User: What chemical problem does this site on Pontibacterium aminopeptidase N pose for a nanobody?

Expert: The surface is largely helical and polar, mixing acidic and basic side chains with a few hydrophobic ones. A binder has to fit against it while compensating polar groups for the water they lose. Every structure and binding outcome here is computed, not measured.

User: The target sequence is: MNATTCPTPSPLNDEAFISAFEDLSLSPELFDHKGHMRICWLYLNRYSLDIALQRTCDGIQSYATSLGATDKFDYPLTAAFVRIMSQRVDADTTANWATFLDQNKDLVDDAKGVIRQYDATLVK

The starting nanobody is: DVQLVESGGGLVQPGGSLRLSCAASESIFSLFYMAWYRQGPGEQRELVAVISPSGGTAYADSVKGRFTISRDNAKNMVYLLMSNLRPEDTAVYYCNRLNGGPWGQGTQVTVSS

The predicted pose of the binder on its target:
Amino acid sequence: MNATTCPTPSPLNDEAFISAFEDLSLSPELFDHKGHMRICWLYLNRYSLDIALQRTCDGIQSYATSLGATDKFDYPLTAAFVRIMSQRVDADTTANWATFLDQNKDLVDDAKGVIRQYDATLVK
Amino acid sequence: DVQLVESGGGLVQPGGSLRLSCAASESIFSLFYMAWYRQGPGEQRELVAVISPSGGTAYADSVKGRFTISRDNAKNMVYLLMSNLRPEDTAVYYCNRLNGGPWGQGTQVTVSS
């Protein structure tokens, strides 16, 4: 028997993660910086850049709206992040999330620094 | 080309209800986050509600609990059910893709006693 009455959030598989994000029900604990990277990575591996960019930016904006945090959403910054991620995804043929994180620690640890080198006007 | 036709506006008393409709011509409608915006007299257009491709919804704080956005992907329709309307809800209402354009004509909602 593996039933628990009040489980802590467990890691979601890819389809469940996308579904919860698009439902706007994804727990904030699962949508930290790595969560933002993960949804972007998932879309880039499933769609063209144009669609992935729209889904990521609109989804993050909608998620921020659901939490009453609309002013914290920055479309140009987010779009640049998606474009950087696209370059990294195009360079990596494994399509494995854990491997992607390991190979892109600069994005994990200092995304603003990476974005600043891409376009300094986007980061203060 | 995406064409958006808003309808269902009108004059209503405070506390009343209206249901707005948005017909979209775009065959890939189901791929987009769709939204309702509004623009009151002398104001900037503001986001009111958003609905994800799969039906997840979010609302501006000013309308939470009173407005309900919904969509019918088979008919390329988006709806806004507005309840308990207040004079400050008076505006031209627009639907669009989230962060999209161009804009339709909108539909006027006037809440007045």

Numbering is sequential along each chain, with no antibody scheme. The first design changes binder Ile28 to Asp in CDR1 and Thr57 to Ala in CDR2. Ile28 has no steady contact, and Thr57 grazes target Leu24. Would this hurt binding?

Expert: No, it should actually help a great deal, and this becomes the running best. Asp28 still has no steady partner and Ala57 still grazes Leu24, so the contacts explain neither the gain nor which substitution supplies it.

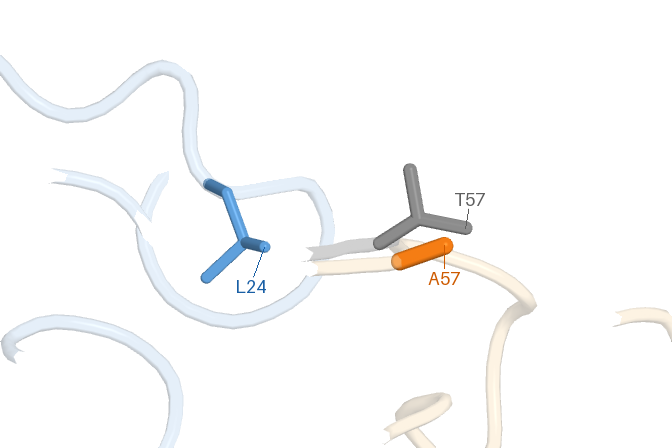
Thr57 to Ala near target Leu24, with the old side chain gray, the new one orange and target residues blue. Dashes in these pictures mark polar contacts in a single prediction; some don't hold up in repeat predictions, and the text doesn't count them.

User: Binder Leu31 hydrogen-bonds through its backbone to target Arg55, and Leu98 in CDR3 rests on target Asp58 and Gln61. Will Leu31 to Phe with Leu98 to Met engage the target more strongly?

Expert: No, about as strongly in the prediction, so the running best stands. Both positions keep their contacts, suggesting some tolerance for other hydrophobic side chains. Two hydrogen bonds disappear, from binder Ser54 to target Glu22 and binder Arg97 to target Gln54.

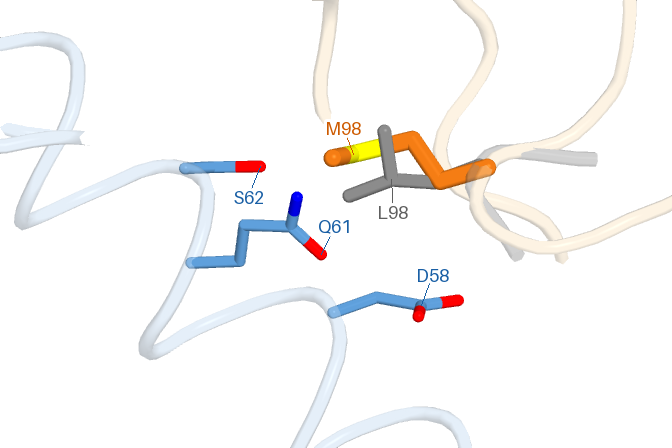
Leu98 to Met beside target Asp58, Gln61 and Ser62.

User: Binder Ser52 in CDR2 lies against target Glu22 and hydrogen-bonds to its backbone. Does Ser52 to Lys enhance binding?

Expert: No, it greatly reduces predicted binding, and no reliable pose emerges. Lysine might seem suited to a glutamate, but serine's bond is to the backbone, where a long side chain probably cannot fit.

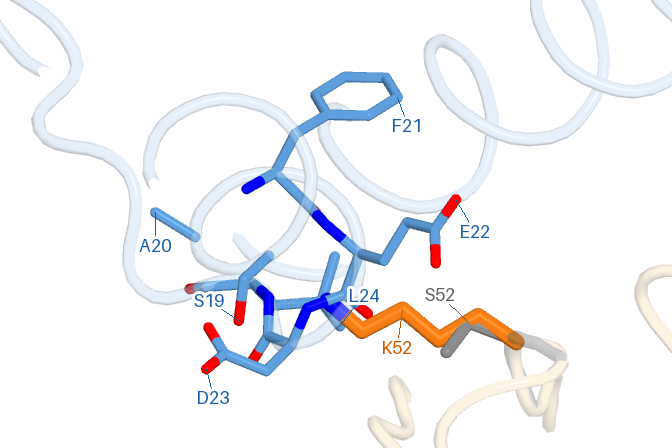
Ser52 to Lys, overlaid on the earlier pose, with target Ser19 through Leu24.

User: Would an uncharged replacement at that Glu22 contact, binder Ser52 to Met, hurt?

Expert: Yes, it's predicted to hurt badly, again leaving the pose uncertain. Both replacements are long and lack the hydroxyl, which points to size or the lost bond more than charge.

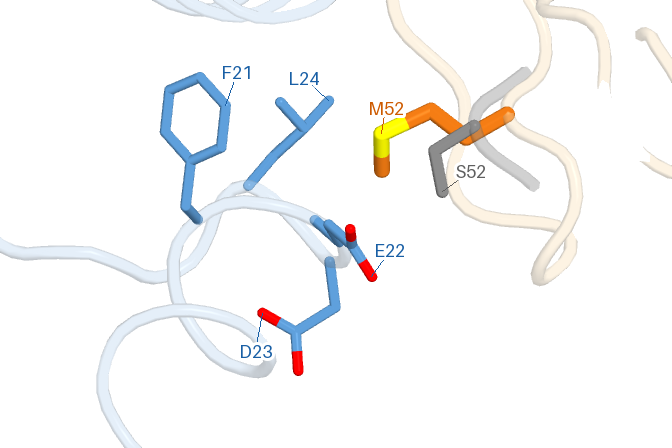
Ser52 to Met near target Phe21, Glu22, Asp23 and Leu24.

User: Binder Gly56 skims target Glu22, Asp23 and Leu24. Asn99 in CDR3 hydrogen-bonds to target Asp58 and Gln61 and rests on Tyr75. Will Gly56 to Ser with Asn99 to Gly strengthen engagement?

Expert: No, it's modelled as far weaker. Ser56 settles against Asp23 and Leu24, but Gly99 only brushes Asp58. Binder Ser52 also loses Glu22, and binder Pro53 leaves target Arg55. Removing the amide and crowding CDR2 could both contribute.

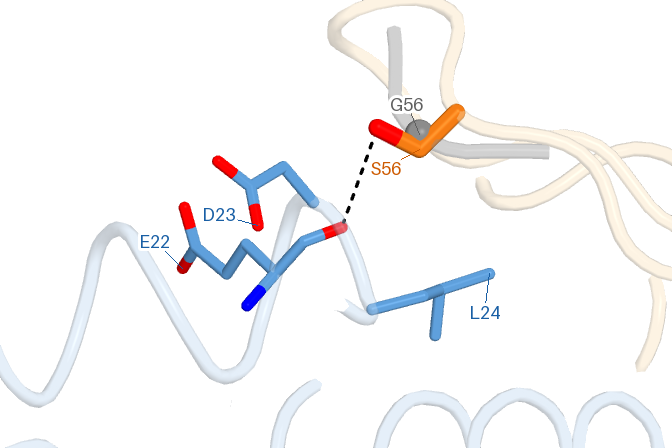
Gly56 to Ser beside target Glu22, Asp23 and Leu24.

User: Binder Tyr33 in CDR1 covers target Asp58, Gly59 and Ser62, while binder Tyr59 just reaches target Thr65. Does Tyr33 to Phe with Tyr59 to Ile enhance binding?

Expert: No, predicted binding falls. Phe33 keeps all three contacts, and Ile59 has no steady partner. The cost could come from the missing hydroxyl at 33, the missing ring at 59, or both.

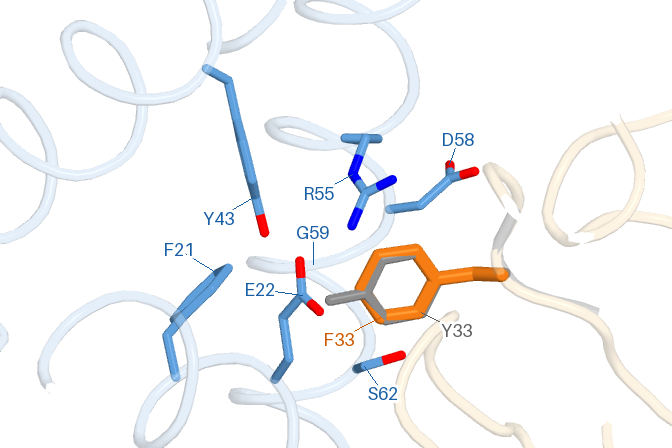
Tyr33 to Phe near target Arg55, Asp58, Gly59 and Ser62.

User: Binder Phe32 leans on target Gln54, next to Tyr33 and its three contacts. Would Phe32 to Ile with Tyr33 to Thr hurt?

Expert: Yes, it's expected to hurt severely. Ile32 hardly reaches Gln54, and Thr33 keeps only Asp58. Binder Leu31 and Pro53 lose target Arg55, and binder Ser52 stops packing against Glu22. The smaller side chains probably leave the interface underfilled.

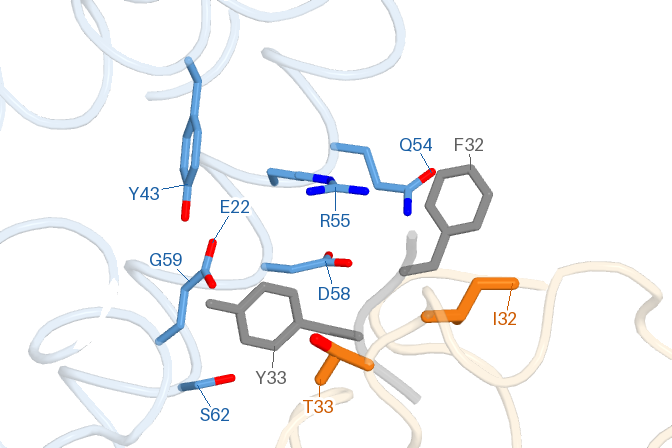
Phe32 to Ile and Tyr33 to Thr near target Gln54, Asp58, Gly59 and Ser62.

User: Will binder Tyr33 to Val alone, at that same three-residue patch, engage more strongly?

Expert: No, far less strongly in the prediction. Valine touches only Asp58, and binder Pro53, Ser54 and Arg97 lose contacts too. Target Gly59 has no side chain, so it likely offers a flat patch that a ring covers and valine cannot.

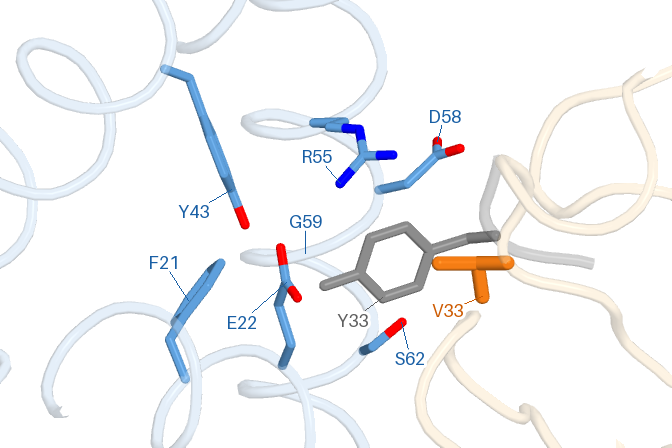
Tyr33 to Val near target Asp58, Gly59 and Ser62.

User: Does changing binder Tyr33 to His over that patch, with Ala57 to Ile at the faint Leu24 contact, enhance binding?

Expert: No, it reduces predicted binding. His33 retains only Asp58, and Ile57 still just grazes Leu24. Binder Ser54 gains a bond to the Glu22 backbone, but binder Leu31, Ser52 and Pro53 each lose a contact. The smaller ring may fall short, though Ile57 could share the blame.

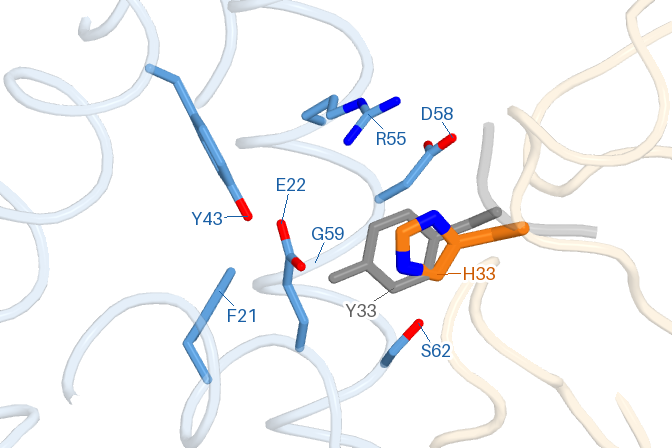
Tyr33 to His near target Asp58, Gly59 and Ser62.

User: Binder Phe32 rests on target Gln54, and binder Ser54 hydrogen-bonds to target Glu22. Would Phe32 to Tyr with Ser54 to Thr hurt?

Expert: No, likely no real effect, and the running best stays. Tyr32 keeps Gln54, while Thr54 only brushes Glu22. That hydrogen bond seems dispensable, perhaps because water readily replaces it.

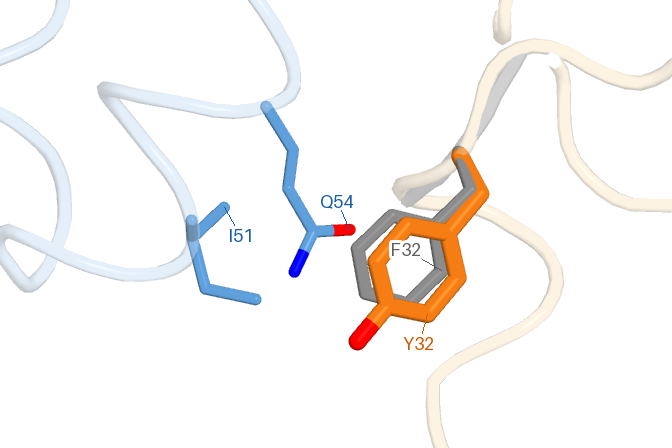
Phe32 to Tyr beside target Ile51 and Gln54.

User: Binder Pro53 sits against target Arg55, and Leu98 against target Asp58 and Gln61. Will Pro53 to Asp with Leu98 to Val strengthen engagement?

Expert: No, it's computed to be much weaker. Asp53 forms a salt bridge with Arg55 but also approaches the negative Glu22. Val98 keeps its partners and binder Leu47 gains target Thr65, yet binder Ser52 and Ser54 each lose a Glu22 contact. Repulsion or lost proline rigidity may outweigh the bridge, although valine's share is unknown.

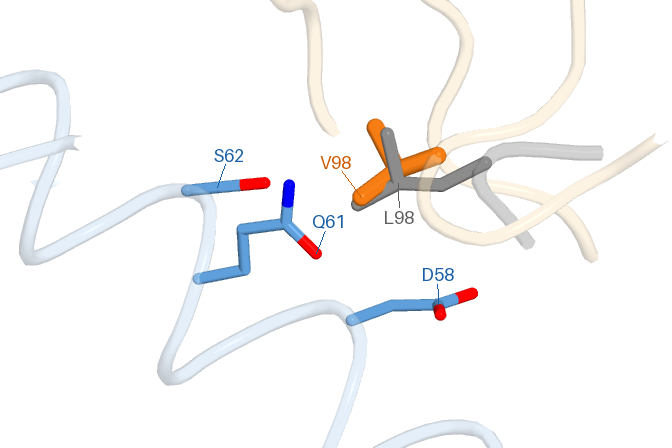
Leu98 to Val beside target Asp58, Gln61 and Ser62.

User: Binder Leu31 has its backbone bond to target Arg55, and Phe32 lies on target Gln54. Does Leu31 to Ala with Phe32 to Leu enhance binding?

Expert: No, modelled binding drops. Ala31 only skims Arg55, Leu32 has no steady contact, and binder Pro53 and Ser54 lose their partners. Shrinking two neighbors together may loosen CDR1, since even a backbone bond depends on loop placement.

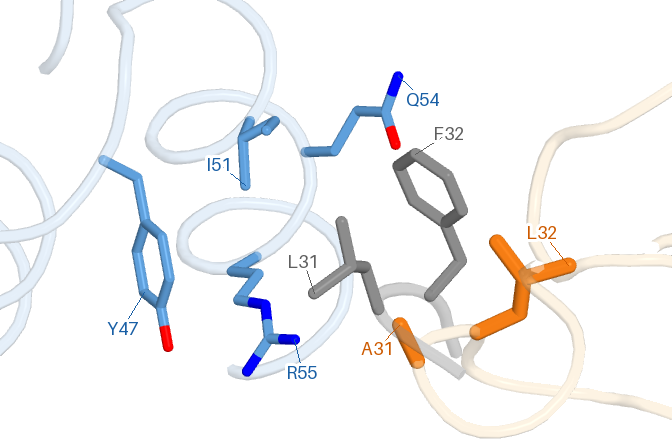
Leu31 to Ala and Phe32 to Leu near target Tyr47, Ile51, Gln54 and Arg55.

User: Would binder Tyr33 to Met hurt, where the ring spans target Asp58, Gly59 and Ser62?

Expert: Yes, it's predicted to hurt greatly, with no trustworthy pose. A flexible hydrophobic chain apparently cannot stand in for a broad, rigid ring.

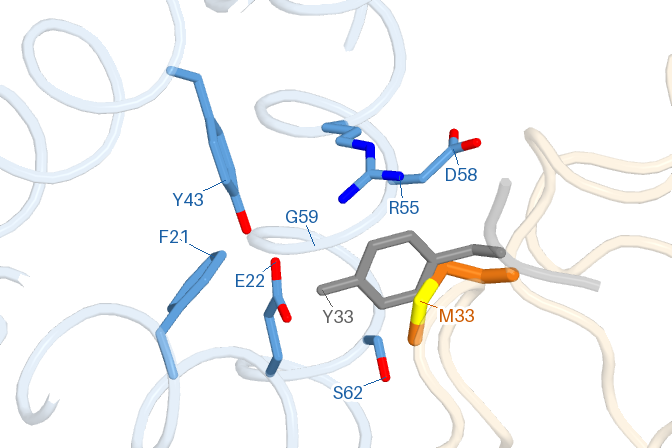
Tyr33 to Met near target Asp58, Gly59 and Ser62.

User: Binder Tyr59 only grazes target Thr65. Will Tyr59 to Arg engage more strongly?

Expert: No, less strongly in the prediction. Arginine makes the same faint contact, so the interface doesn't explain the loss. Tyrosine may support the nanobody's own structure, which would also fit the earlier design containing Ile59.

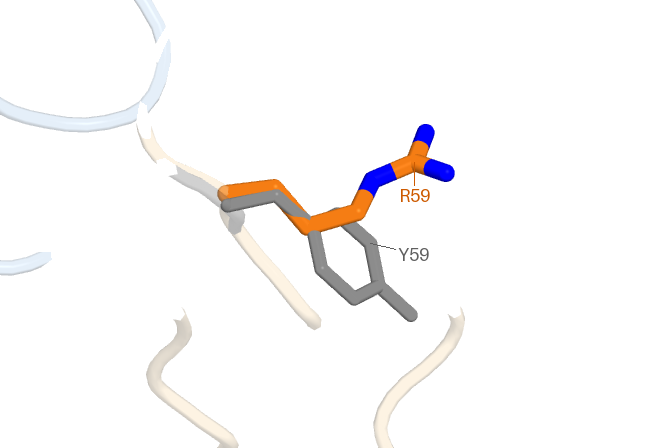
Close-up of Tyr59 to Arg, with no target residue near enough to draw.

User: Does binder Leu31 to Tyr, at the backbone bond to target Arg55, enhance binding?

Expert: No, it lowers predicted binding. Tyr31 keeps that bond and adds contact with target Ile51, while binder Ser54 loses its bond to Glu22. That bond seemed dispensable before, and Phe31 was tolerated alongside Met98, so the cause is unclear.

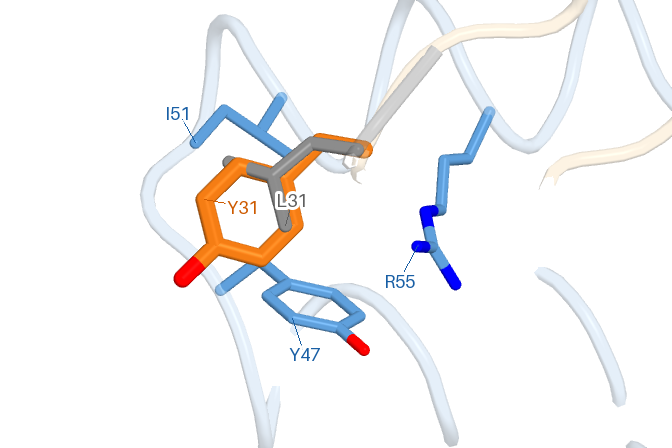
Leu31 to Tyr near target Tyr47, Ile51 and Arg55.

User: Binder Phe32 contacts target Gln54, and Asn99 bonds to target Asp58 and Gln61 while touching Tyr75. Would Phe32 to Leu with Asn99 to His hurt?

Expert: No, it should help, and this becomes the running best. Leu32 holds Gln54 this time. His99 gives up the Asp58 bond but keeps Gln61 and Tyr75. Binder Asp28 and Leu31 now reach target Ile51, and binder Tyr33 adds Arg55. Histidine plausibly suits a spot with both polar and aromatic neighbors, but neither substitution is isolated.

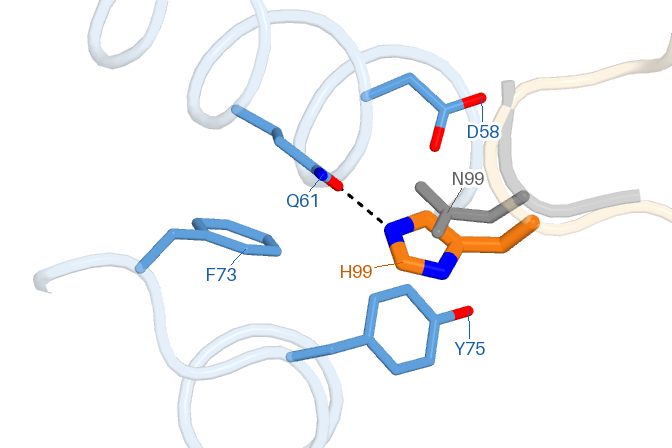
Asn99 to His near target Asp58, Gln61, Phe73 and Tyr75.

User: Binder Val50, at the base of CDR2, presses on target Ser62. Will Val50 to Thr engage more strongly?

Expert: Yes, more strongly in the prediction, making it the running best. Thr50 keeps the packing and adds a hydrogen bond to Ser62, while binder His99 gains target Phe73. Threonine has nearly valine's shape, so it likely supplies a polar partner without disturbing the fit.

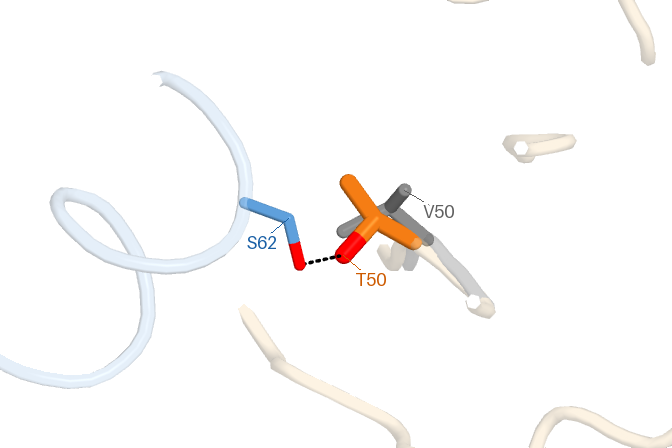
Val50 to Thr beside target Ser62.

User: Which design is best overall, and what does this target want?

Expert: The best carries Ile28 to Asp, Phe32 to Leu, Val50 to Thr, Thr57 to Ala and Asn99 to His. It is predicted to bind far better than the start, with a confidently modelled interface.

Its sequence is: DVQLVESGGGLVQPGGSLRLSCAASESDFSLLYMAWYRQGPGEQRELVATISPSGGAAYADSVKGRFTISRDNAKNMVYLLMSNLRPEDTAVYYCNRLHGGPWGQGTQVTVSS

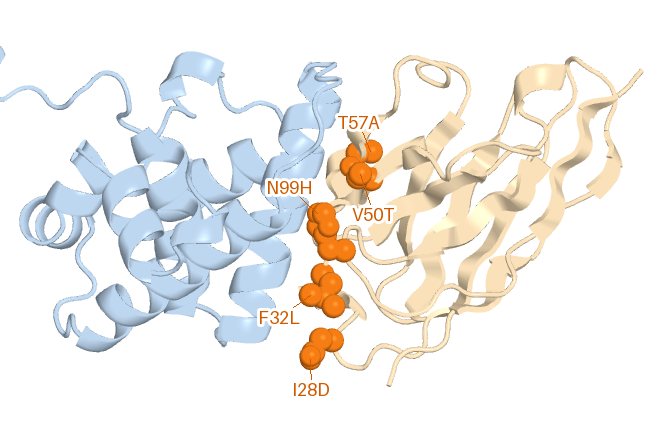
The final complex, with the target pale blue, the binder pale orange and side chains that differ from the start as orange spheres.

The predictions favor a broad aromatic ring at binder position 33, preferably tyrosine, over target Arg55, Asp58, Gly59 and Ser62. They favor small hydroxyl side chains on the binder: Ser52 for the target's Glu22 backbone and Thr50 for its Ser62. Binder His99, introduced with Leu32, offers a polar ring to target Gln61, Phe73 and Tyr75. Binder Leu31 and Pro53 hold target Arg55, Leu32 and Arg97 meet target Gln54, and Leu98 covers target Asp58 and Gln61.

On the binder, the predictions disfavor long side chains at 52, nonaromatic ones at 33, tyrosine at 31 and arginine at 59. Paired substitutions also cast doubt on Asp53, Gly99 and shrinking 31 and 32 together. A new contact appears most useful when it leaves the surrounding fit intact.